Interface mutations in a nanobody designed against a DUF2623 protein

A tryptophan on a helix, with leucine and isoleucine side chains nearby, marks the site addressed here on a DUF2623 domain-containing protein from Gammaproteobacteria. The binder is a nanobody (VHH) of 120 residues. All structures and outcomes come from computational predictions of the complex and its interface, and none is measured.

Target sequence: MENHFGKGLMAGLQASYADTATHAANFCADYERGFVLGYSHRMFEKTGDRQLSAWEAGILTRRYGLERDWVMDFFKEGNSSTAQRYFMAGYRLES

Starting nanobody sequence: QVQLVESGGGLVQPGGSLRLSCAASGFTLSRSVMTWVRQAPGKGPEWIAVIAPEGIIFRTDSTKGRFTISRDNAKNTLYLQMTSLKPEDTALYYCAKTRSLRIVGHYDYRGPGTQVTVSS

This is the structural model for those sequences.
């Protein structure tokens, strides 16, 4: 089987901004999980802001209907919960 | 209908301060992701600061804490407090209402902007 998570990750790392309508229509949850993490990492590379990248990941996780805790766990920073709090703020930022 | 109108720009000496305002109508500012953006002549747009619900604020490194975004929910008005102004801060400054996934160059609504000129 194809590595859909890895394909999503590469797509996210190369994206200038998220396009949820196109991706949702054509991809599975594994791809979407990869995309969220790749895009979040790219945002961190562009800005140097871990909290911003976590906030964006929360927004996308909610938009794609992904398992919240699975994605949020990637933002654990030792004893710090600051990035995860920003993730949750983005996750709750909904229409 | 959504409207954004900036004010408070002008000519200021290096080291000076300005407070920019963005009066919003047609939507609730406190429930929106709002951004200050600047554009200097011959350059692309540069986001300065973002304010979102729940007190979430992000600022770009290029201003190094000299610029502070805030809002007054009762007046539905967004602010940018600028201090220690430098000639390189000379630009057209505008506020924008954006979806949370669009950072630079892809705003739902923007105002016409207010000019800030920092010169001796």
């Amino acid at each position: 089987m194809e590595n859909h998570f890895g394909k999503g990750l590469m797509a996210g790392l190369q994206a200038s901004y998220a396009d949820t309508a196109t991706h949702a229509a054509n991809f599975c949850a594994d791809y979407e999980r990869g995309f969220v993490l790749g895009y979040s990492h790219r945002m961190f590379e562009k800005t140097g802001d871990r909290q911003l990248s976590a906030w964006e990941a929360g927004i996308l996780t909610r938009r794609y209907g992904l398992e919240r805790d699975w994605v949020m766990d990637f933002f654990k920073e030792g004893n710090s919960s600051t990035a995860q709090r920003y993730f949750m703020a983005g996750y709750r930022l909904e229409s | 209908q959504v409207q954004l109108v900036e004010s408070g720009g002008g000519l200021v000496q290096p080291g000076g301060s300005l407070r920019l305002s963005c009066a919003a109508s047609g939507f609730t500012l406190s429930r929106s992701v709002m951004t200050w953006v600047r554009q200097a002549p011959g350059k692309g747009p540069e986001w300065i600061a973002v304010i979102a619900p729940e007190g979430i604020i992000f600022r770009t490194d290029s201003t190094k804490g000299r610029f502070t975004i805030s809002r007054d929910n009762a007046k539905n008005t967004l602010y940018l407090q600028m201090t220690s102004l430098k000639p390189e801060d000379t630009a057209l400054y505008y506020c924008a209402k954006t979806r949370s996934l669009r950072i630079v160059g892809h705003y739902d609504y923007r105002g016409p902007g207010t000019q800030v000129t920092v010169s001796s």

Numbering runs sequentially along each chain and follows no antibody scheme. At the start, that tryptophan, target Trp55, meets binder Val33 from the first antigen-binding loop (CDR1) and Ala52, Ile56 and Phe58 from CDR2. Binder Glu54 forms a salt bridge with target Arg92, while CDR3 reaches target Tyr17, Ile59 and Leu60. Each round mutates the running best, initially this nanobody.

Round 1 makes V33W in CDR1, where the valine rests against target Trp55 and Leu93. The variant is predicted to underperform the running best by a wide margin, and Val33 stays. The nanobody can no longer be placed reliably on the target, perhaps because an indole is too large for the space the valine fills.

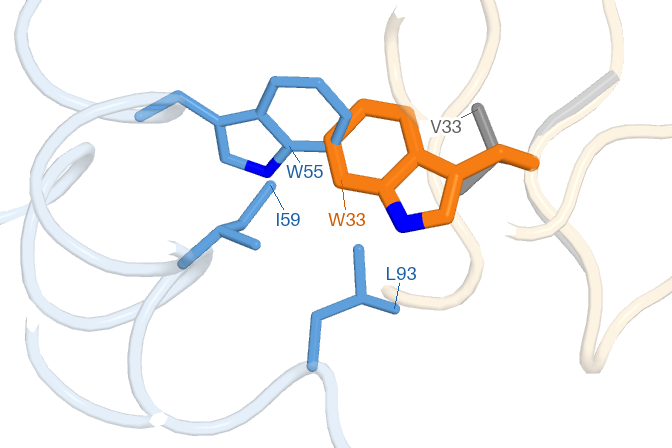
V33W overlaid on the earlier pose near target Trp55, Ile59 and Leu93, with the old side chain gray, the new one orange and target residues blue. Dashes in these pictures mark polar contacts in a single prediction; a bond that most other predictions lack is treated as absent in the text.

Round 2 combines S100G and H106Y in CDR3, where Ser100 contacts target Ile59 and His106 contacts target Tyr17. The computed verdict is a gain, and both mutations are carried forward. Gly100 only grazes target Trp55, Glu56 and Ile59, and Tyr106 has no persistent partner, so the contacts do not explain the gain. Glycine may let the loop settle more easily, but neither mutation is tested alone.

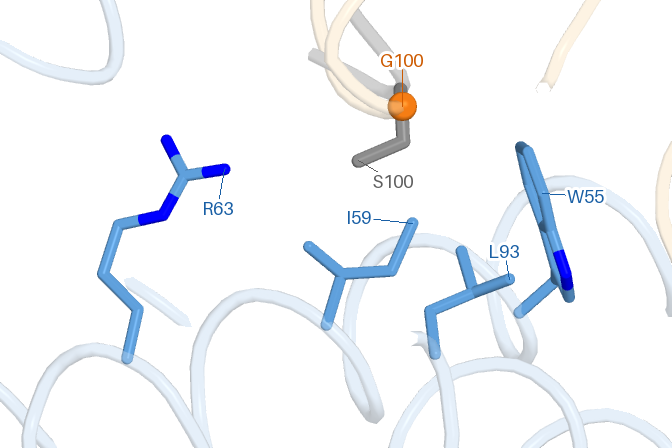
S100G with target Trp55, Ile59, Arg63 and Leu93.

Round 3 makes L101I in CDR3, where the leucine lies against target Glu56, Ile59 and Leu60. For this variant, predicted affinity falls sharply relative to the running best, which is retained. No dependable binding geometry emerges. The two side chains are equal in size, so isoleucine's branching next to the backbone may be what this version of the loop cannot accommodate.

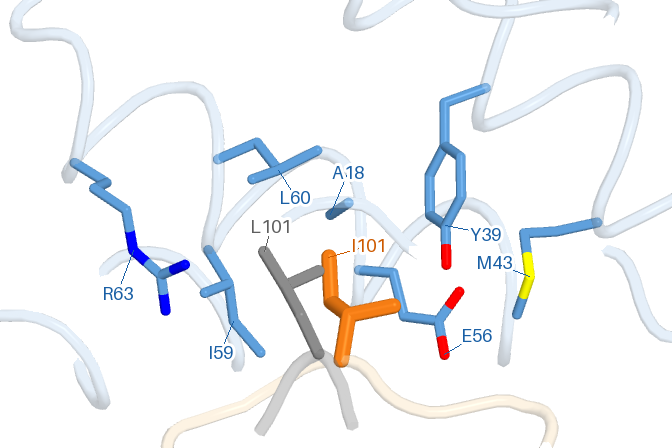
L101I with target residues including Glu56, Ile59 and Leu60.

Round 4 pairs F58H in CDR2 with Y106W in CDR3. Phe58 sits among target Gln51, Leu52, Trp55 and Tyr86, whereas binder Tyr106 makes no lasting contact. Placed in the running best, the pair shifts modelled binding very unfavorably and is set aside. The arrangement of the complex becomes uncertain. A smaller, more polar ring plausibly covers this largely hydrophobic patch poorly, although Trp106 may also contribute.

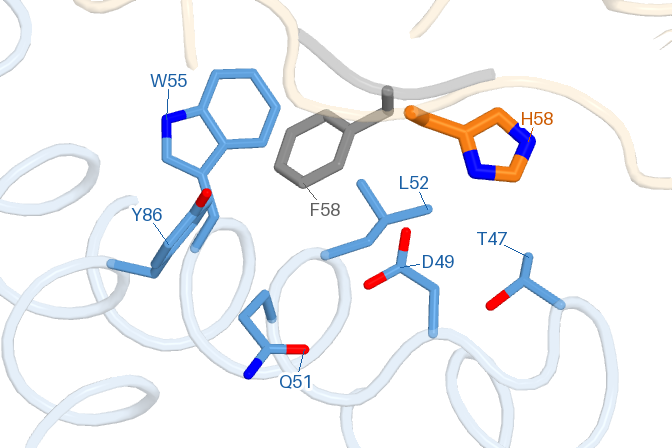
F58H overlaid on the earlier pose near target Gln51, Leu52, Trp55 and Tyr86.

Round 5 combines L101I and R102G in CDR3. Leu101 touches target Glu56, Ile59 and Leu60, and binder Arg102 has no regular partner. Versus the running best, this variant is predicted to be the stronger binder, and both mutations are kept. Ile101 contacts target Thr20, Ile59 and Leu60, the Gly102 backbone hydrogen-bonds to target Glu56, and binder Phe58 adds target Asp49. Only R102G separates this design from that of round 3, so the glycine is what makes Ile101 workable, probably by giving the loop room or flexibility.

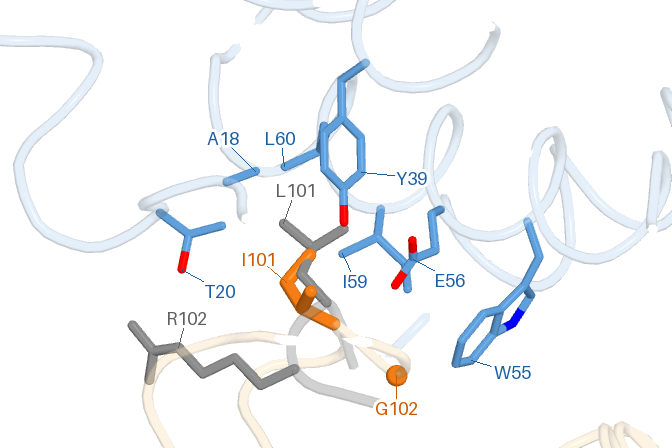
L101I and R102G with target residues including Thr20, Glu56, Ile59 and Leu60.

Round 6 introduces P53Y in CDR2 and I103L in CDR3, replacing residues that touch target Leu93 and Leu52, respectively. With these mutations, the complex is expected to form far less readily, and neither is kept. The model yields no trustworthy placement. Exchanging a compact, rigid proline for a large ring could distort CDR2, but the effect cannot be separated from that of reshaping residue 103.

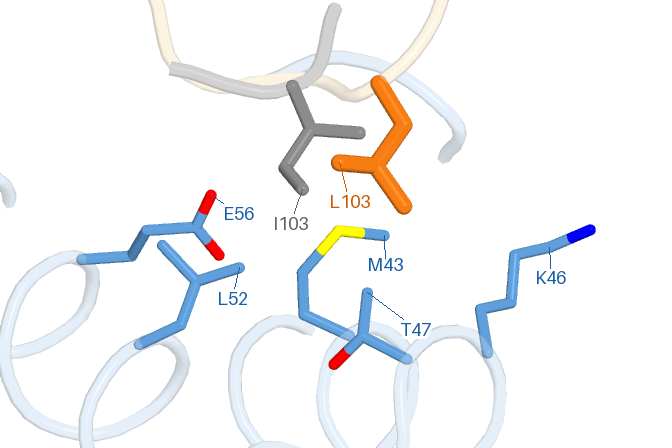
I103L with target Met43, Lys46, Thr47, Leu52 and Glu56.

Round 7 makes V33Y at the CDR1 contact with target Trp55 and Leu93. In the prediction it greatly underperforms the running best, and the valine remains. As with tryptophan, the binding geometry is unresolved. Together, the two single mutations suggest a space that suits a small aliphatic group and excludes a large ring.

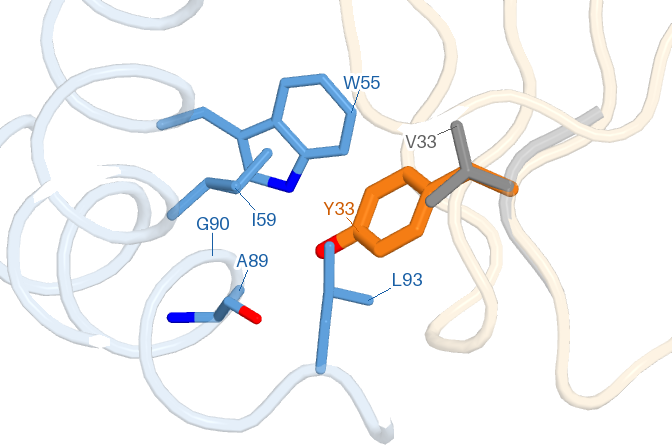
V33Y overlaid on the earlier pose near target Trp55, Ile59, Ala89 and Leu93.

Round 8 joins R31E in CDR1 to G100S in CDR3. Arg31 brushes target Glu94, and binder Gly100 lightly meets target Trp55, Glu56 and Ile59. The predicted verdict is a large loss, leaving the running best unchanged. Glu31 finds no stable partner, while Ser100 and the Ile101 backbone hydrogen-bond to target Glu56, and Ile101 trades target Leu60 for Leu52. Added hydrogen bonds thus need not improve a design. Repulsion between the new glutamate and target Glu94 is one possible cause, and displacement of CDR3 by the serine is another.

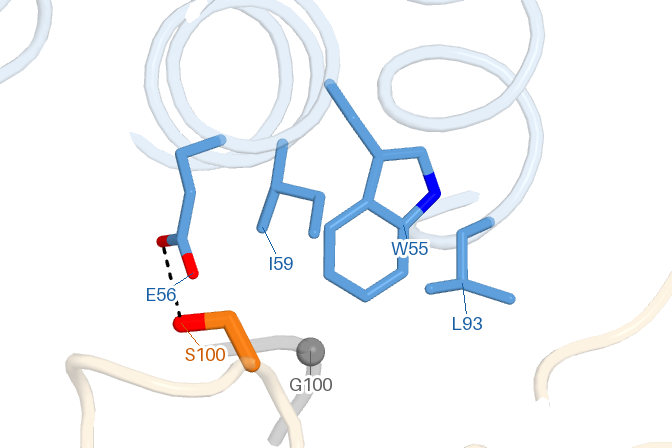
G100S with target Trp55, Glu56, Ile59 and Leu93.

Round 9 makes I101L and G102N in CDR3. Ile101 contacts target Thr20, Ile59 and Leu60, and the Gly102 backbone bonds to target Glu56. Predicted affinity stays about level, and the running best is retained. Leu101 touches target Ile59 and Leu60. Binder Asn102 keeps the backbone bond, rests on target Tyr17 and hydrogen-bonds to target Ala18 and Tyr39, while binder Phe58 loses target Asp49. Glycine is therefore not essential beside a leucine, though the new bonds may only repay the cost of taking an amide out of water.

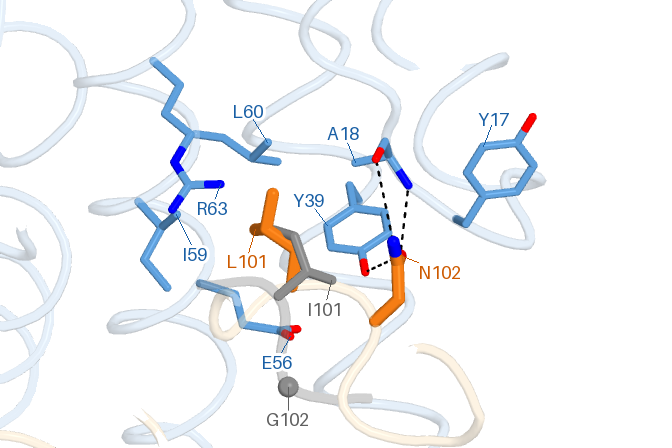
I101L and G102N with target residues including Tyr17, Ala18, Tyr39, Glu56 and Ile59.

Round 10 pairs F58R in CDR2 with G102D in CDR3. Phe58 contacts target Asp49, Gln51, Leu52, Trp55 and Tyr86, and binder Gly102 bonds to target Glu56. In the running best, these mutations shift predicted binding strongly for the worse, and both are dropped. No well-defined complex results. Each puts a charge into the interface, arginine on a mostly nonpolar patch and aspartate near target Glu56, and either could be responsible.

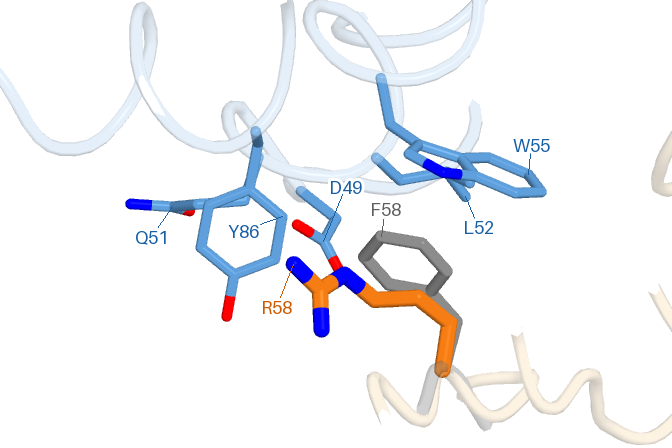
F58R overlaid on the earlier pose near target Asp49, Gln51, Leu52, Trp55 and Tyr86.

Round 11 makes R99Y in CDR3, where the arginine skims target Ala21, Ile59 and Arg63. The variant is computed to be a stronger binder than the running best and replaces it. Tyr99 lies against target Arg63, and the nanobody shifts on the target. Binder Ile101 leaves target Leu60 for Met43 and Leu52 and gains a backbone hydrogen bond to target Glu56. Removing a positive charge beside target Arg63 probably relieves repulsion and lets the loop reseat.

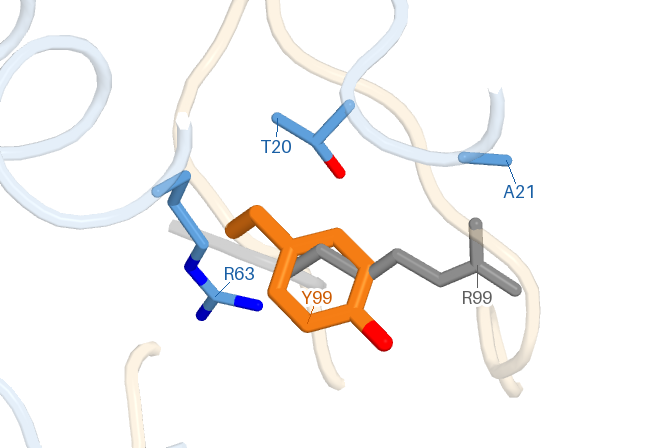
R99Y with target Thr20, Ala21 and Arg63.

Round 12 combines I56H in CDR2 and I103F in CDR3. Ile56 touches target Trp55, Tyr86 and Ala89, and binder Ile103 now lies on target Glu56, Ile59 and Leu60. Upon these mutations, the complex is predicted to form much less readily, so both isoleucines stay. The placement is too uncertain to assign contacts. Histidine may be too polar for its hydrophobic surroundings, phenylalanine too bulky for its own, or both.

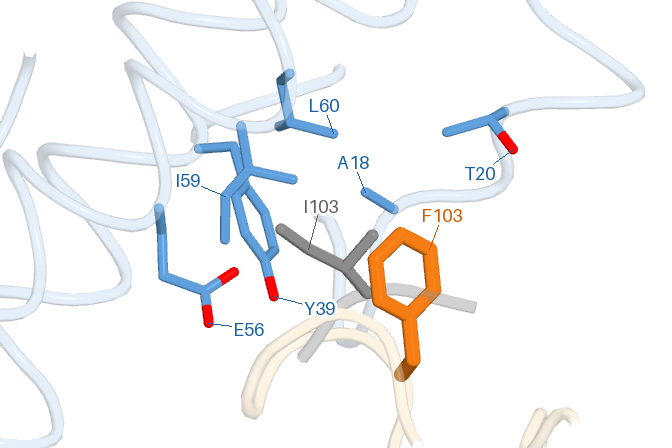
I103F with target residues including Tyr39, Glu56, Ile59 and Leu60.

Round 13 makes P53L in CDR2, where the proline meets target Leu93. Its predicted standing is far below the running best, and Pro53 is retained. The model settles on no reliable orientation. Here the loss belongs to position 53 alone, and because leucine is also nonpolar, proline's small size or backbone restraint is probably what matters.

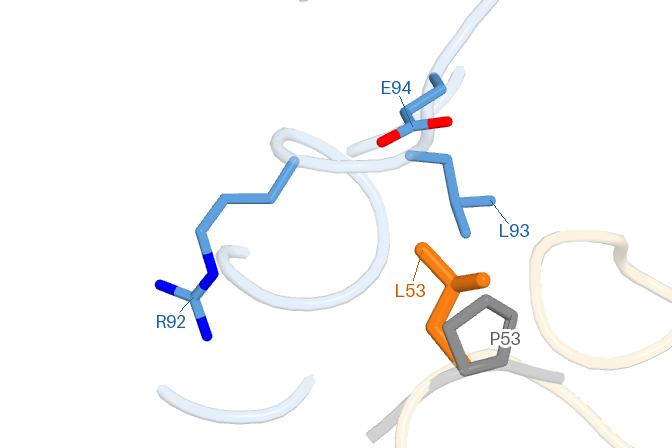
P53L overlaid on the earlier pose near target Arg92, Leu93 and Glu94.

Round 14 introduces V104P and Y106S in CDR3. Val104 touches target Tyr17 and Asp19 and pairs its backbone with those of target Ala18 and Thr20. Binder Tyr106 now rests on target Ala21 and hydrogen-bonds to its backbone. The computed verdict is a loss, and neither mutation is kept. Neither new residue holds a contact, and binder Ile101 and Ile103 lose target Met43 and Glu56, respectively. Proline lacks the amide hydrogen used in backbone pairing, and serine has less reach than tyrosine, so both may loosen this edge.

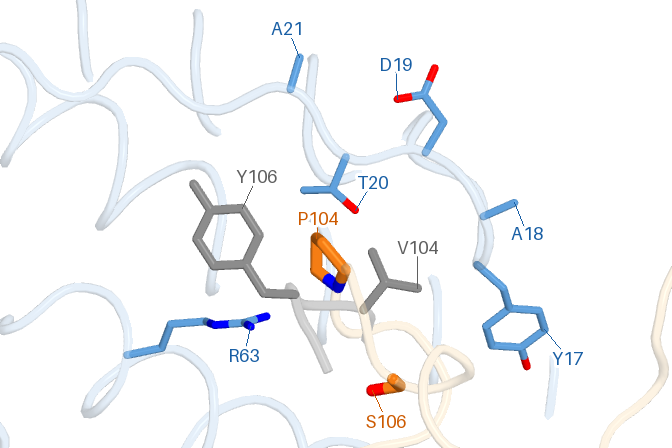
V104P and Y106S with target Tyr17 through Ala21 and Arg63.

Round 15 pairs P53Y in CDR2 with V104Y in CDR3. The proline contacts target Leu93, and the valine runs along the target loop from Tyr17 to Thr20. Modelled affinity falls steeply, and the running best stands. The complex has no dependable geometry. The result agrees with the other replacements of Pro53, so it says little about tyrosine at position 104.

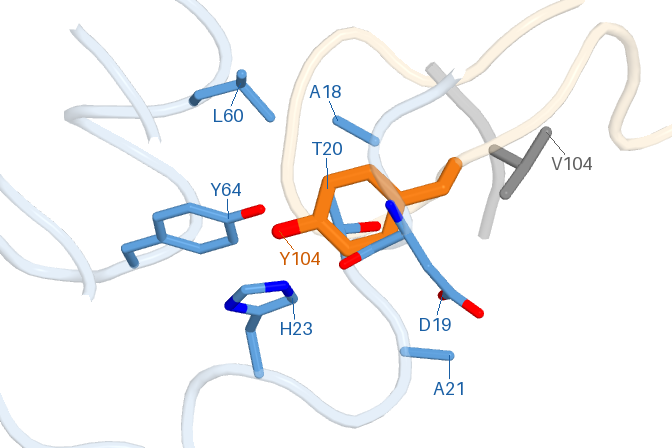
V104Y overlaid on the earlier pose near target Ala18, Asp19, Thr20 and Ala21.

Round 16 combines R31K in CDR1 and Y99A in CDR3. Arg31 just reaches target Glu94, and binder Tyr99 lies against target Arg63. The pair leaves predicted binding about where it was and is not carried forward. Lys31 has no consistent partner, and Ala99 makes only glancing contact with target Ile59, Arg63 and Leu93. Binder Ile101 loses target Met43. Unless the lysine compensates, this suggests that the gain in round 11 owes more to removing arginine than to adding a ring.

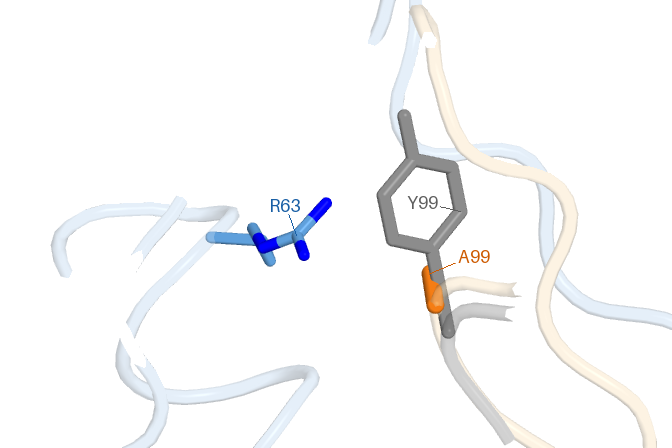
Y99A with target Arg63.

The best design overall is that of round 11, which carries R99Y, S100G, L101I, R102G and H106Y. It is predicted to bind far better than the starting nanobody, and its interface is modelled with confidence.

Final nanobody sequence: QVQLVESGGGLVQPGGSLRLSCAASGFTLSRSVMTWVRQAPGKGPEWIAVIAPEGIIFRTDSTKGRFTISRDNAKNTLYLQMTSLKPEDTALYYCAKTYGIGIVGYYDYRGPGTQVTVSS

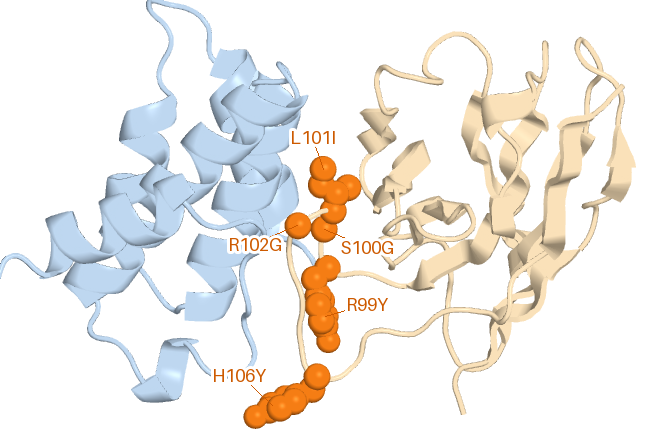
The whole final complex, with the target pale blue, the binder pale orange and side chains that differ from the start as orange spheres.

On this target, the predictions favor a close-fitting nonpolar surface around Trp55 and its neighbors Leu52, Tyr86, Ala89 and Leu93. The binder supplies it with small residues at Val33, Ala52 and Pro53, an aliphatic Ile56 and an aromatic Phe58. The evidence is most direct for positions 33 and 53, since 56 and 58 change only alongside other positions. Framework Trp47 on target Leu52 and the salt bridge from binder Glu54 to target Arg92 complete this side, though neither is varied.

In CDR3, the predictions favor an uncharged residue at 99 beside target Arg63, probably glycine at 100, and aliphatic side chains at 101 and 103 against the target helices. Positions 101 and 102 are best chosen together, with isoleucine–glycine and leucine–asparagine faring about equally where compared. Binder Val104 and Tyr106 hold the target loop from Tyr17 to Ala21, partly through hydrogen bonds to its backbone. The changes to avoid are large rings at 33, larger replacements for Pro53, and Ile101 beside Arg102. With less certainty, the same applies to polar or charged residues at 56 and 58, acidic residues at 31 and 102, a bulky ring at 103 and proline at 104.